Student: The target is the probable DNA replication complex GINS protein PSF2 from Microsporidia: MAISPEEILHIAYEELVEIEPMTSIPELRLLERTYPPLMPLDIARIPLYAALLLKKSNMCKIRLPSYLQLESLKMSMDVEIEKADEYSCIHPYFFPLATELLENCYNVESIEESKMIVEKIKEIRLAKTLKGIKCLDGKALNMNNITLFEFNEIKELILGSAEVGRRIEDLAKDQ

The starting design is a 69-residue minibinder: DEALRRRLARNPLQFIIKLTPDGALILIIRIAGSDEPALAFVIRPDPDDGTVTEEEATDDQIADVLRFN

How does it sit?

Tutor: Structures and changes in binding here are all computed, not measured. The binder's first strand pairs with the target's backbone: binder Leu13, Phe15 and Ile17 hydrogen-bond to target Asn145, Met143 and Leu141, respectively. Their side chains, with binder Leu25 and Leu27, cover a hydrophobic surface including target Leu148, Phe151 and Ile158. Arginines on the binder's first helix form salt bridges with target Glu7 and Glu14.

Student: Consider glutamine in place of binder Asn69. Does it raise, lower or preserve predicted binding?

Tutor: Preserves it. Asparagine hydrogen-bonds to target Asn142, while the longer glutamine only grazes that residue and Ala140, suggesting the bond is dispensable. The starting design remains the parent, the best design so far.

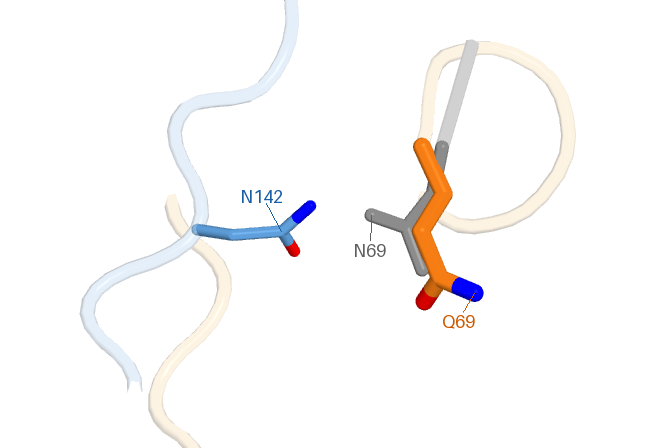
Glutamine in place of binder Asn69, with the old side chain gray, the new one orange and target Asn142 blue. Throughout, dashed lines are the polar contacts of just the one model drawn; the description keeps to bonds found in a majority of the models.

Student: Would you expect glutamate in place of binder Asp48, with asparagine in place of Asp49, to destabilise the complex?

Tutor: No, predicted stability stays about the same. Asp48 only brushes target Arg167, and neither new loop residue has a steady partner. Binder Glu54 gains a salt bridge with target Lys155, without evident benefit.

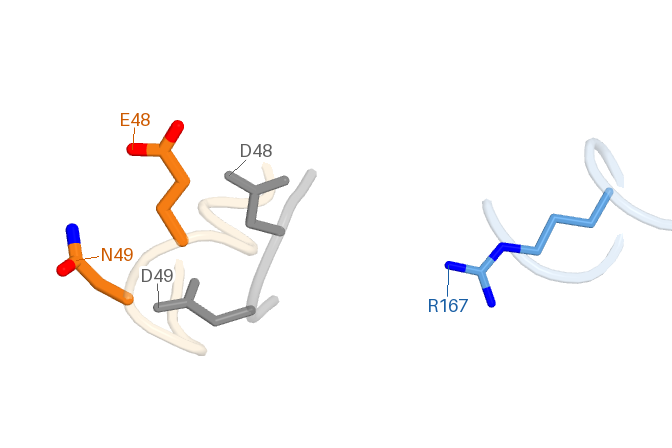
Glutamate and asparagine in place of binder Asp48 and Asp49, with target Arg167.

Student: Claim: valine in place of binder Phe41, with serine in place of Asp48, beats the parent. Agree?

Tutor: Disagree; predicted binding is about equal. Position 41, on the third strand, trades a faint touch on target Ala2 for one on Met1, and serine makes no steady contact. Elsewhere, binder Arg5 gains target Met1 while binder Leu25 loses target Leu159.

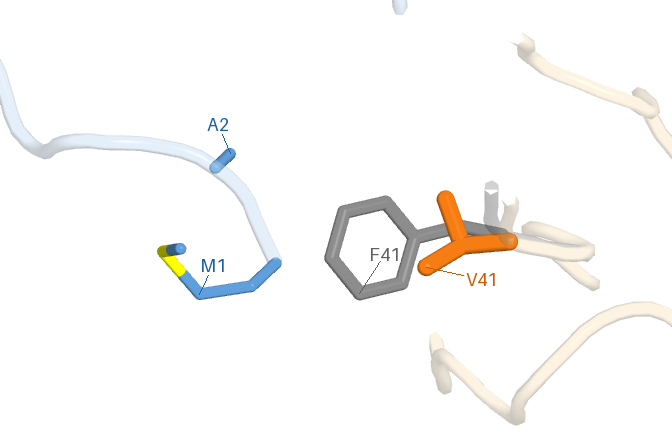
Valine in place of binder Phe41, with target Met1 and Ala2.

Student: Is binding better with glutamate in place of binder Asp48 and serine in place of Gly50?

Tutor: Not better; it is predicted to be much the same. Both old residues skim target Arg167. Afterwards, only the serine reaches the target, just touching Glu156. These positions seem peripheral.

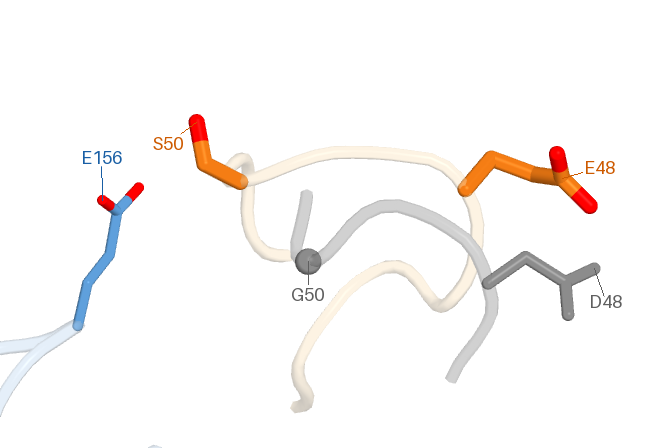
Glutamate and serine in place of binder Asp48 and Gly50, with target Glu156 and the old binder laid onto the new pose.

Student: Does alanine in place of binder Arg10 weaken or strengthen the grip?

Tutor: Neither, the modelled grip is essentially unchanged. Alanine gives up this helix position's salt bridge to target Glu14. Binder Arg6 also pairs with that glutamate, which may make Arg10 redundant.

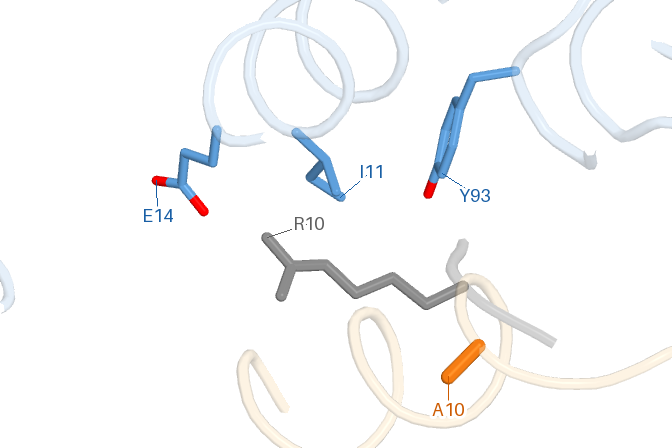
Alanine in place of binder Arg10, with target Ile11, Glu14 and Tyr93.

Student: With serine in place of binder Ala9, how well does it bind?

Tutor: About as well as before, by prediction. Serine keeps the packing and backbone hydrogen bond with target Tyr93 but loses Ile11. This helix position apparently accepts a small polar side chain too.

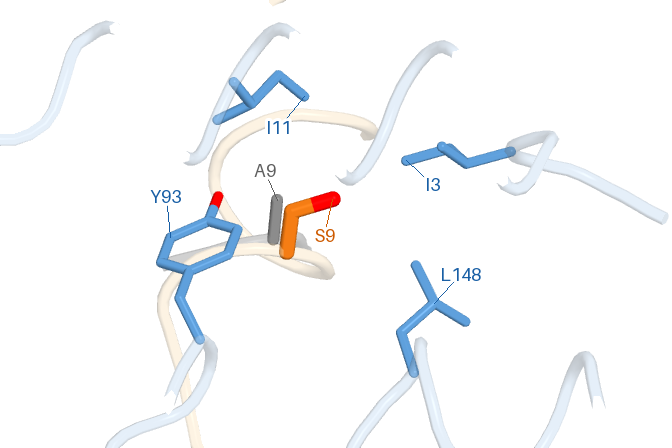
Serine in place of binder Ala9, with target Ile3, Ile11, Tyr93 and Leu148.

Student: Consider isoleucine in place of binder Leu19. Does predicted binding rise, fall or hold?

Tutor: It holds. On the first strand, leucine rests against target Ala162, and isoleucine adds Leu136 and Ile158. Meanwhile, binder Glu54 loses its hydrogen bond to the backbone of target Met1. Extra hydrophobic contact need not bring a net gain.

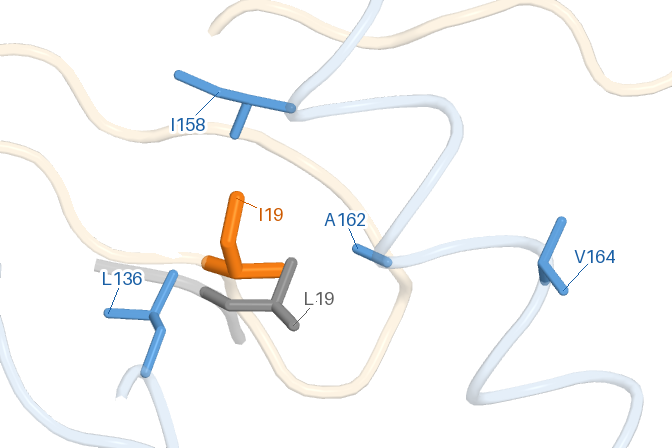
Isoleucine in place of binder Leu19, with target Leu136, Ile158, Ala162 and Val164.

Student: Would you expect threonine in place of binder Pro45 to destabilise the complex?

Tutor: No, computed stability is similar. This third-strand proline has no steady partner, and threonine merely grazes target Glu163. Binder Glu54 again loses its bond to target Met1, so that bond appears optional.

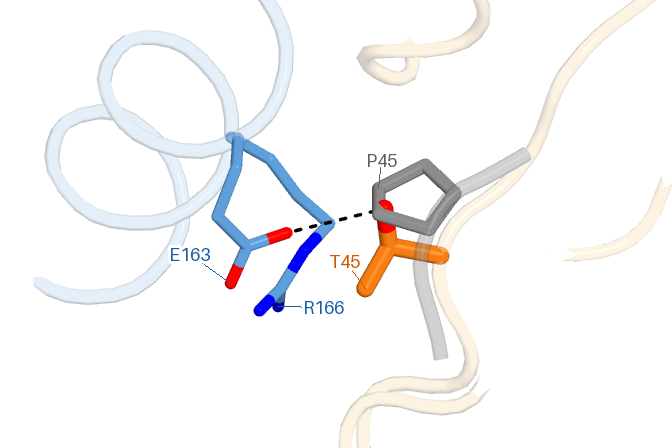
Threonine in place of binder Pro45, with target Glu163 and Arg166 and the old binder laid onto the new pose.

Student: Claim: lysine in place of binder Glu54 makes a better binder. Agree?

Tutor: Disagree; it is predicted to bind worse, and we keep the parent. With no reliable placement for this variant, its contacts are unknown. Losing the bond to target Met1 was tolerated earlier, so charge is a likelier cause: lysine on this fourth strand could repel nearby target Lys155.

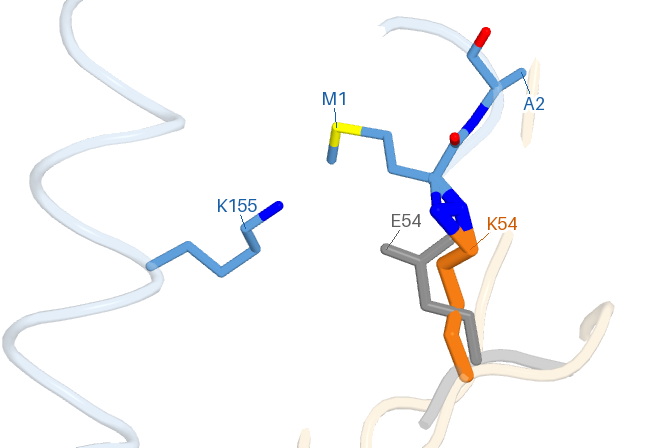
Lysine in place of binder Glu54, with target Met1, Ala2 and Lys155.

Student: Is binding better with glutamine in place of binder Arg5 and serine in place of Val52?

Tutor: Not better; the prediction is about level. Glutamine still lies against target Ile3 and replaces the salt bridge to Glu7 with a hydrogen bond. Serine swaps valine's packing on target Leu159 for a hydrogen bond to Glu156. The new polar contacts may offset the losses.

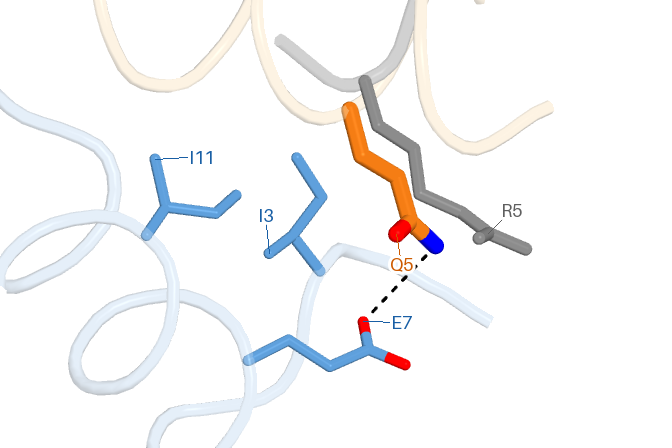
Glutamine in place of binder Arg5, with target Ile3, Glu7 and Ile11.

Student: Does valine in place of binder Ile17, with methionine in place of Phe41, weaken or strengthen the grip?

Tutor: Neither, as modelled. The smaller valine loses target Leu136 and Ile158 and gains Phe151, still touching Leu141 and Met143. Methionine and binder Leu39 settle against target Met1. Valine keeps the backbone pairing with target Leu141, which may matter more than its exact size.

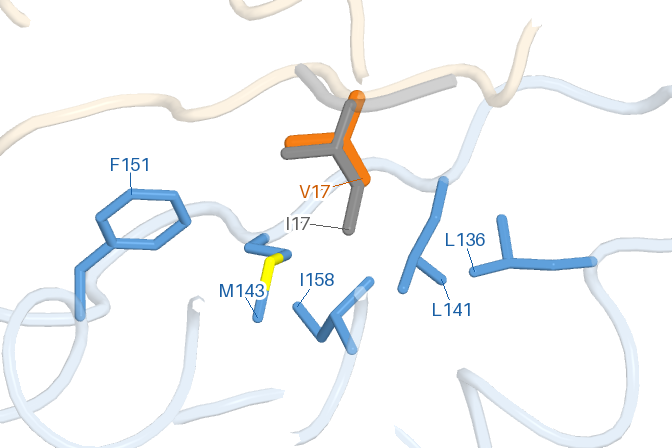
Valine in place of binder Ile17, with target Leu136, Leu141, Met143, Phe151 and Ile158.

Student: With tryptophan in place of both binder Phe41 and Asp49, how well does it bind?

Tutor: The prediction is about as well as before. Trp41 leans on target Met1, whereas phenylalanine only skimmed Ala2, and position 49 still finds no steady partner. Bulk at this edge seems to add little.

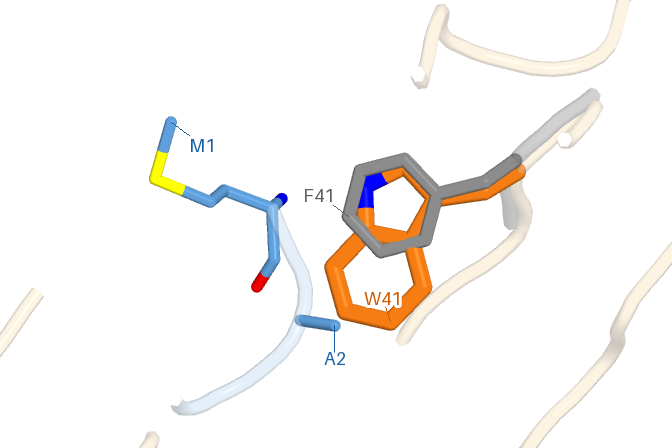
Tryptophan in place of binder Phe41, with target Met1 and Ala2.

Student: Consider phenylalanine in place of binder Leu13, with arginine in place of Lys18. What happens to predicted binding?

Tutor: It falls, so the parent stands. Leu13 pairs with target Asn145 and nestles against Leu148, while Lys18 rests on target Ala140. The variant has no trustworthy pose. Larger side chains might disturb the paired strand, but neither change can be blamed alone.

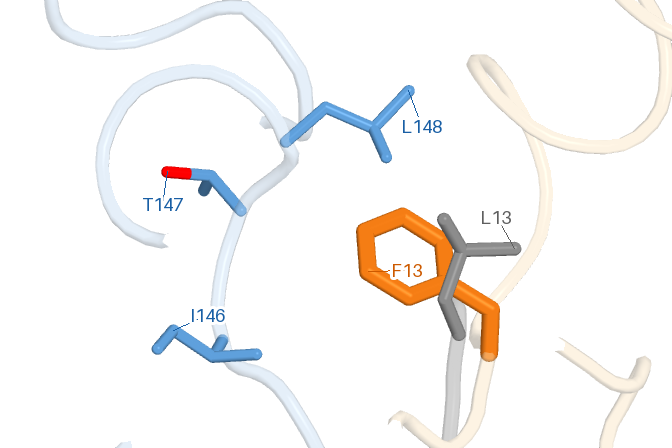
Phenylalanine in place of binder Leu13, with target Ile146, Thr147 and Leu148.

Student: Would you expect aspartate in place of binder Glu56 to destabilise the complex?

Tutor: No, it is predicted to be greatly stabilised, and this becomes the parent. The loop glutamate has no steady contact and aspartate scarcely reaches target Met1, which cannot explain the gain. However, the pose shifts. Binder Leu13 adds packing and a backbone hydrogen bond with target Ile146, and binder Phe15 leaves target Leu148 and gains Thr129. Binder Ala9 and Leu25 lose packing on target Tyr93 and Ile158, respectively. The extended strand pairing may help, though why a shorter acid prompts it is unclear.

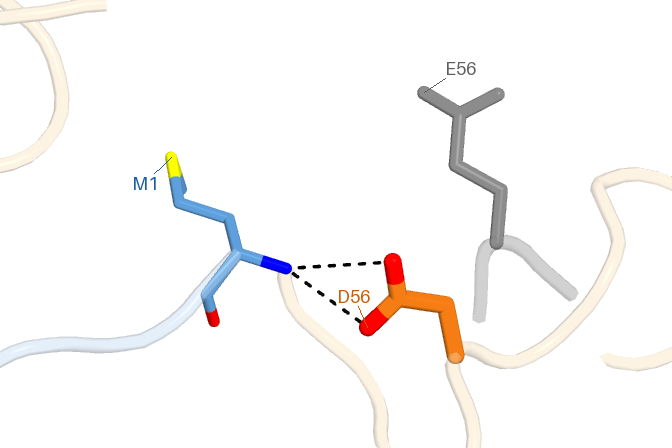
Aspartate in place of binder Glu56, with target Met1.

Student: Claim: alanine in place of both binder Phe15 and Ile29 beats this parent. Agree?

Tutor: Agree, it is predicted to bind better, and both changes carry forward. Ala15 loses target Thr129 and Ile154 but keeps Ile146, Phe151 and the backbone bond to Met143. Ala29, on the second strand, still meets target Phe151. Binder Leu39 gains that ring too, and binder Leu19 gains target Leu136, while binder Pro45 loses target Gly165. Less bulk may let the sheet settle better, though the two changes cannot be separated.

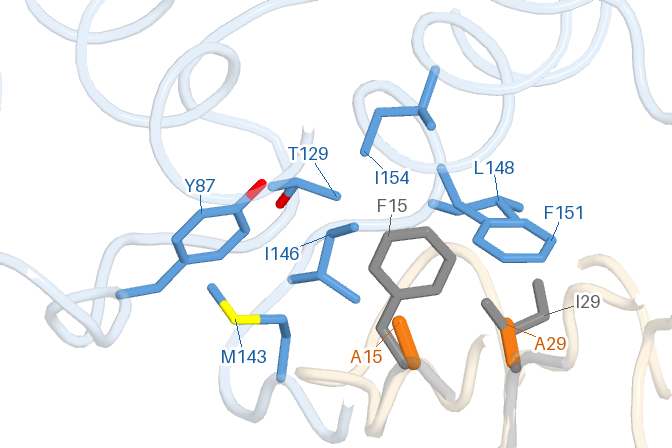
Alanines in place of binder Phe15 and Ile29, with target residues including Thr129, Met143, Ile146, Phe151 and Ile154.

Student: Is binding better with tyrosine in place of binder Phe41?

Tutor: Not better; predicted binding is about unchanged, so phenylalanine stays. In this parent it already lies against target Phe151 and Lys155. Tyrosine keeps both, adds target Met1 and Ala2, and hydrogen-bonds to Met1's backbone, while binder Leu27 gains target Lys155. Burying a hydroxyl costs hydration, which may cancel the benefit.

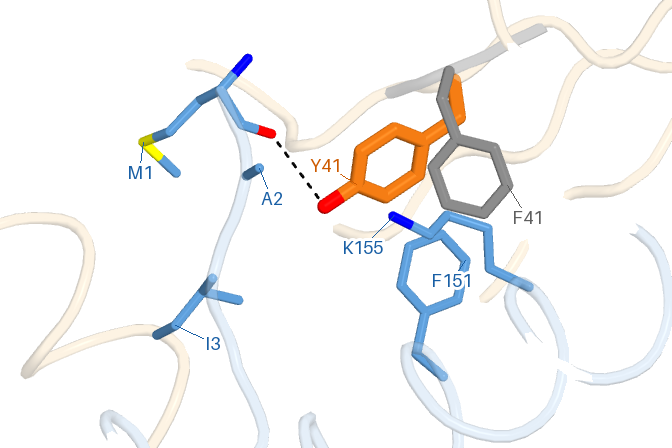
Tyrosine in place of binder Phe41, with target Met1, Ala2, Ile3, Phe151 and Lys155.

Student: Which design is best overall?

Tutor: The one with Asp56, Ala15 and Ala29, predicted to bind far better than the start, with a confidently modelled interface: DEALRRRLARNPLQAIIKLTPDGALILIARIAGSDEPALAFVIRPDPDDGTVTEEDATDDQIADVLRFN

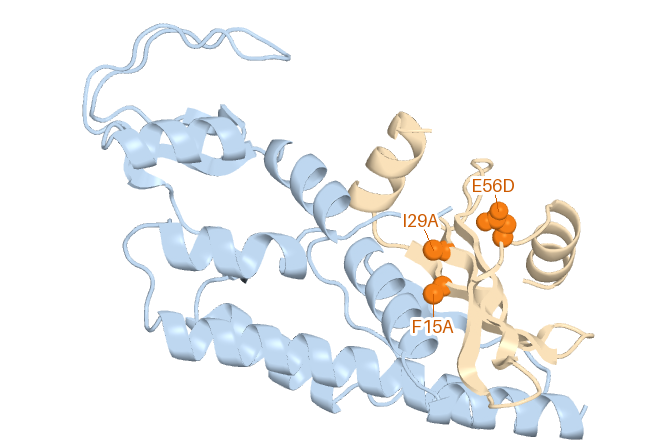
The final complex, target pale blue and binder pale orange, with side chains that differ from the start as orange spheres.

Student: So what does this target want?

Tutor: The predictions favor a strand whose positions 13, 15 and 17 pair with the target's backbone from Leu141 to Ile146, with aliphatic side chains at 13, 17 and 19. Around target Phe151, they favor alanines together at binder 15 and 29, alongside hydrophobic Leu27, Leu39 and Phe41. Binder Ile43 and Val52 cover target Leu159.

They also favor keeping binder Glu54 opposite target Lys155, and aspartate at 56, apparently through its effect on the pose. The helix arginines meet target Glu7 and Glu14, though Arg5 and Arg10 each seem replaceable. Avoid lysine at binder 54 and the combination of Phe13 with Arg18, and expect little from changing 48 to 50 or enlarging 41.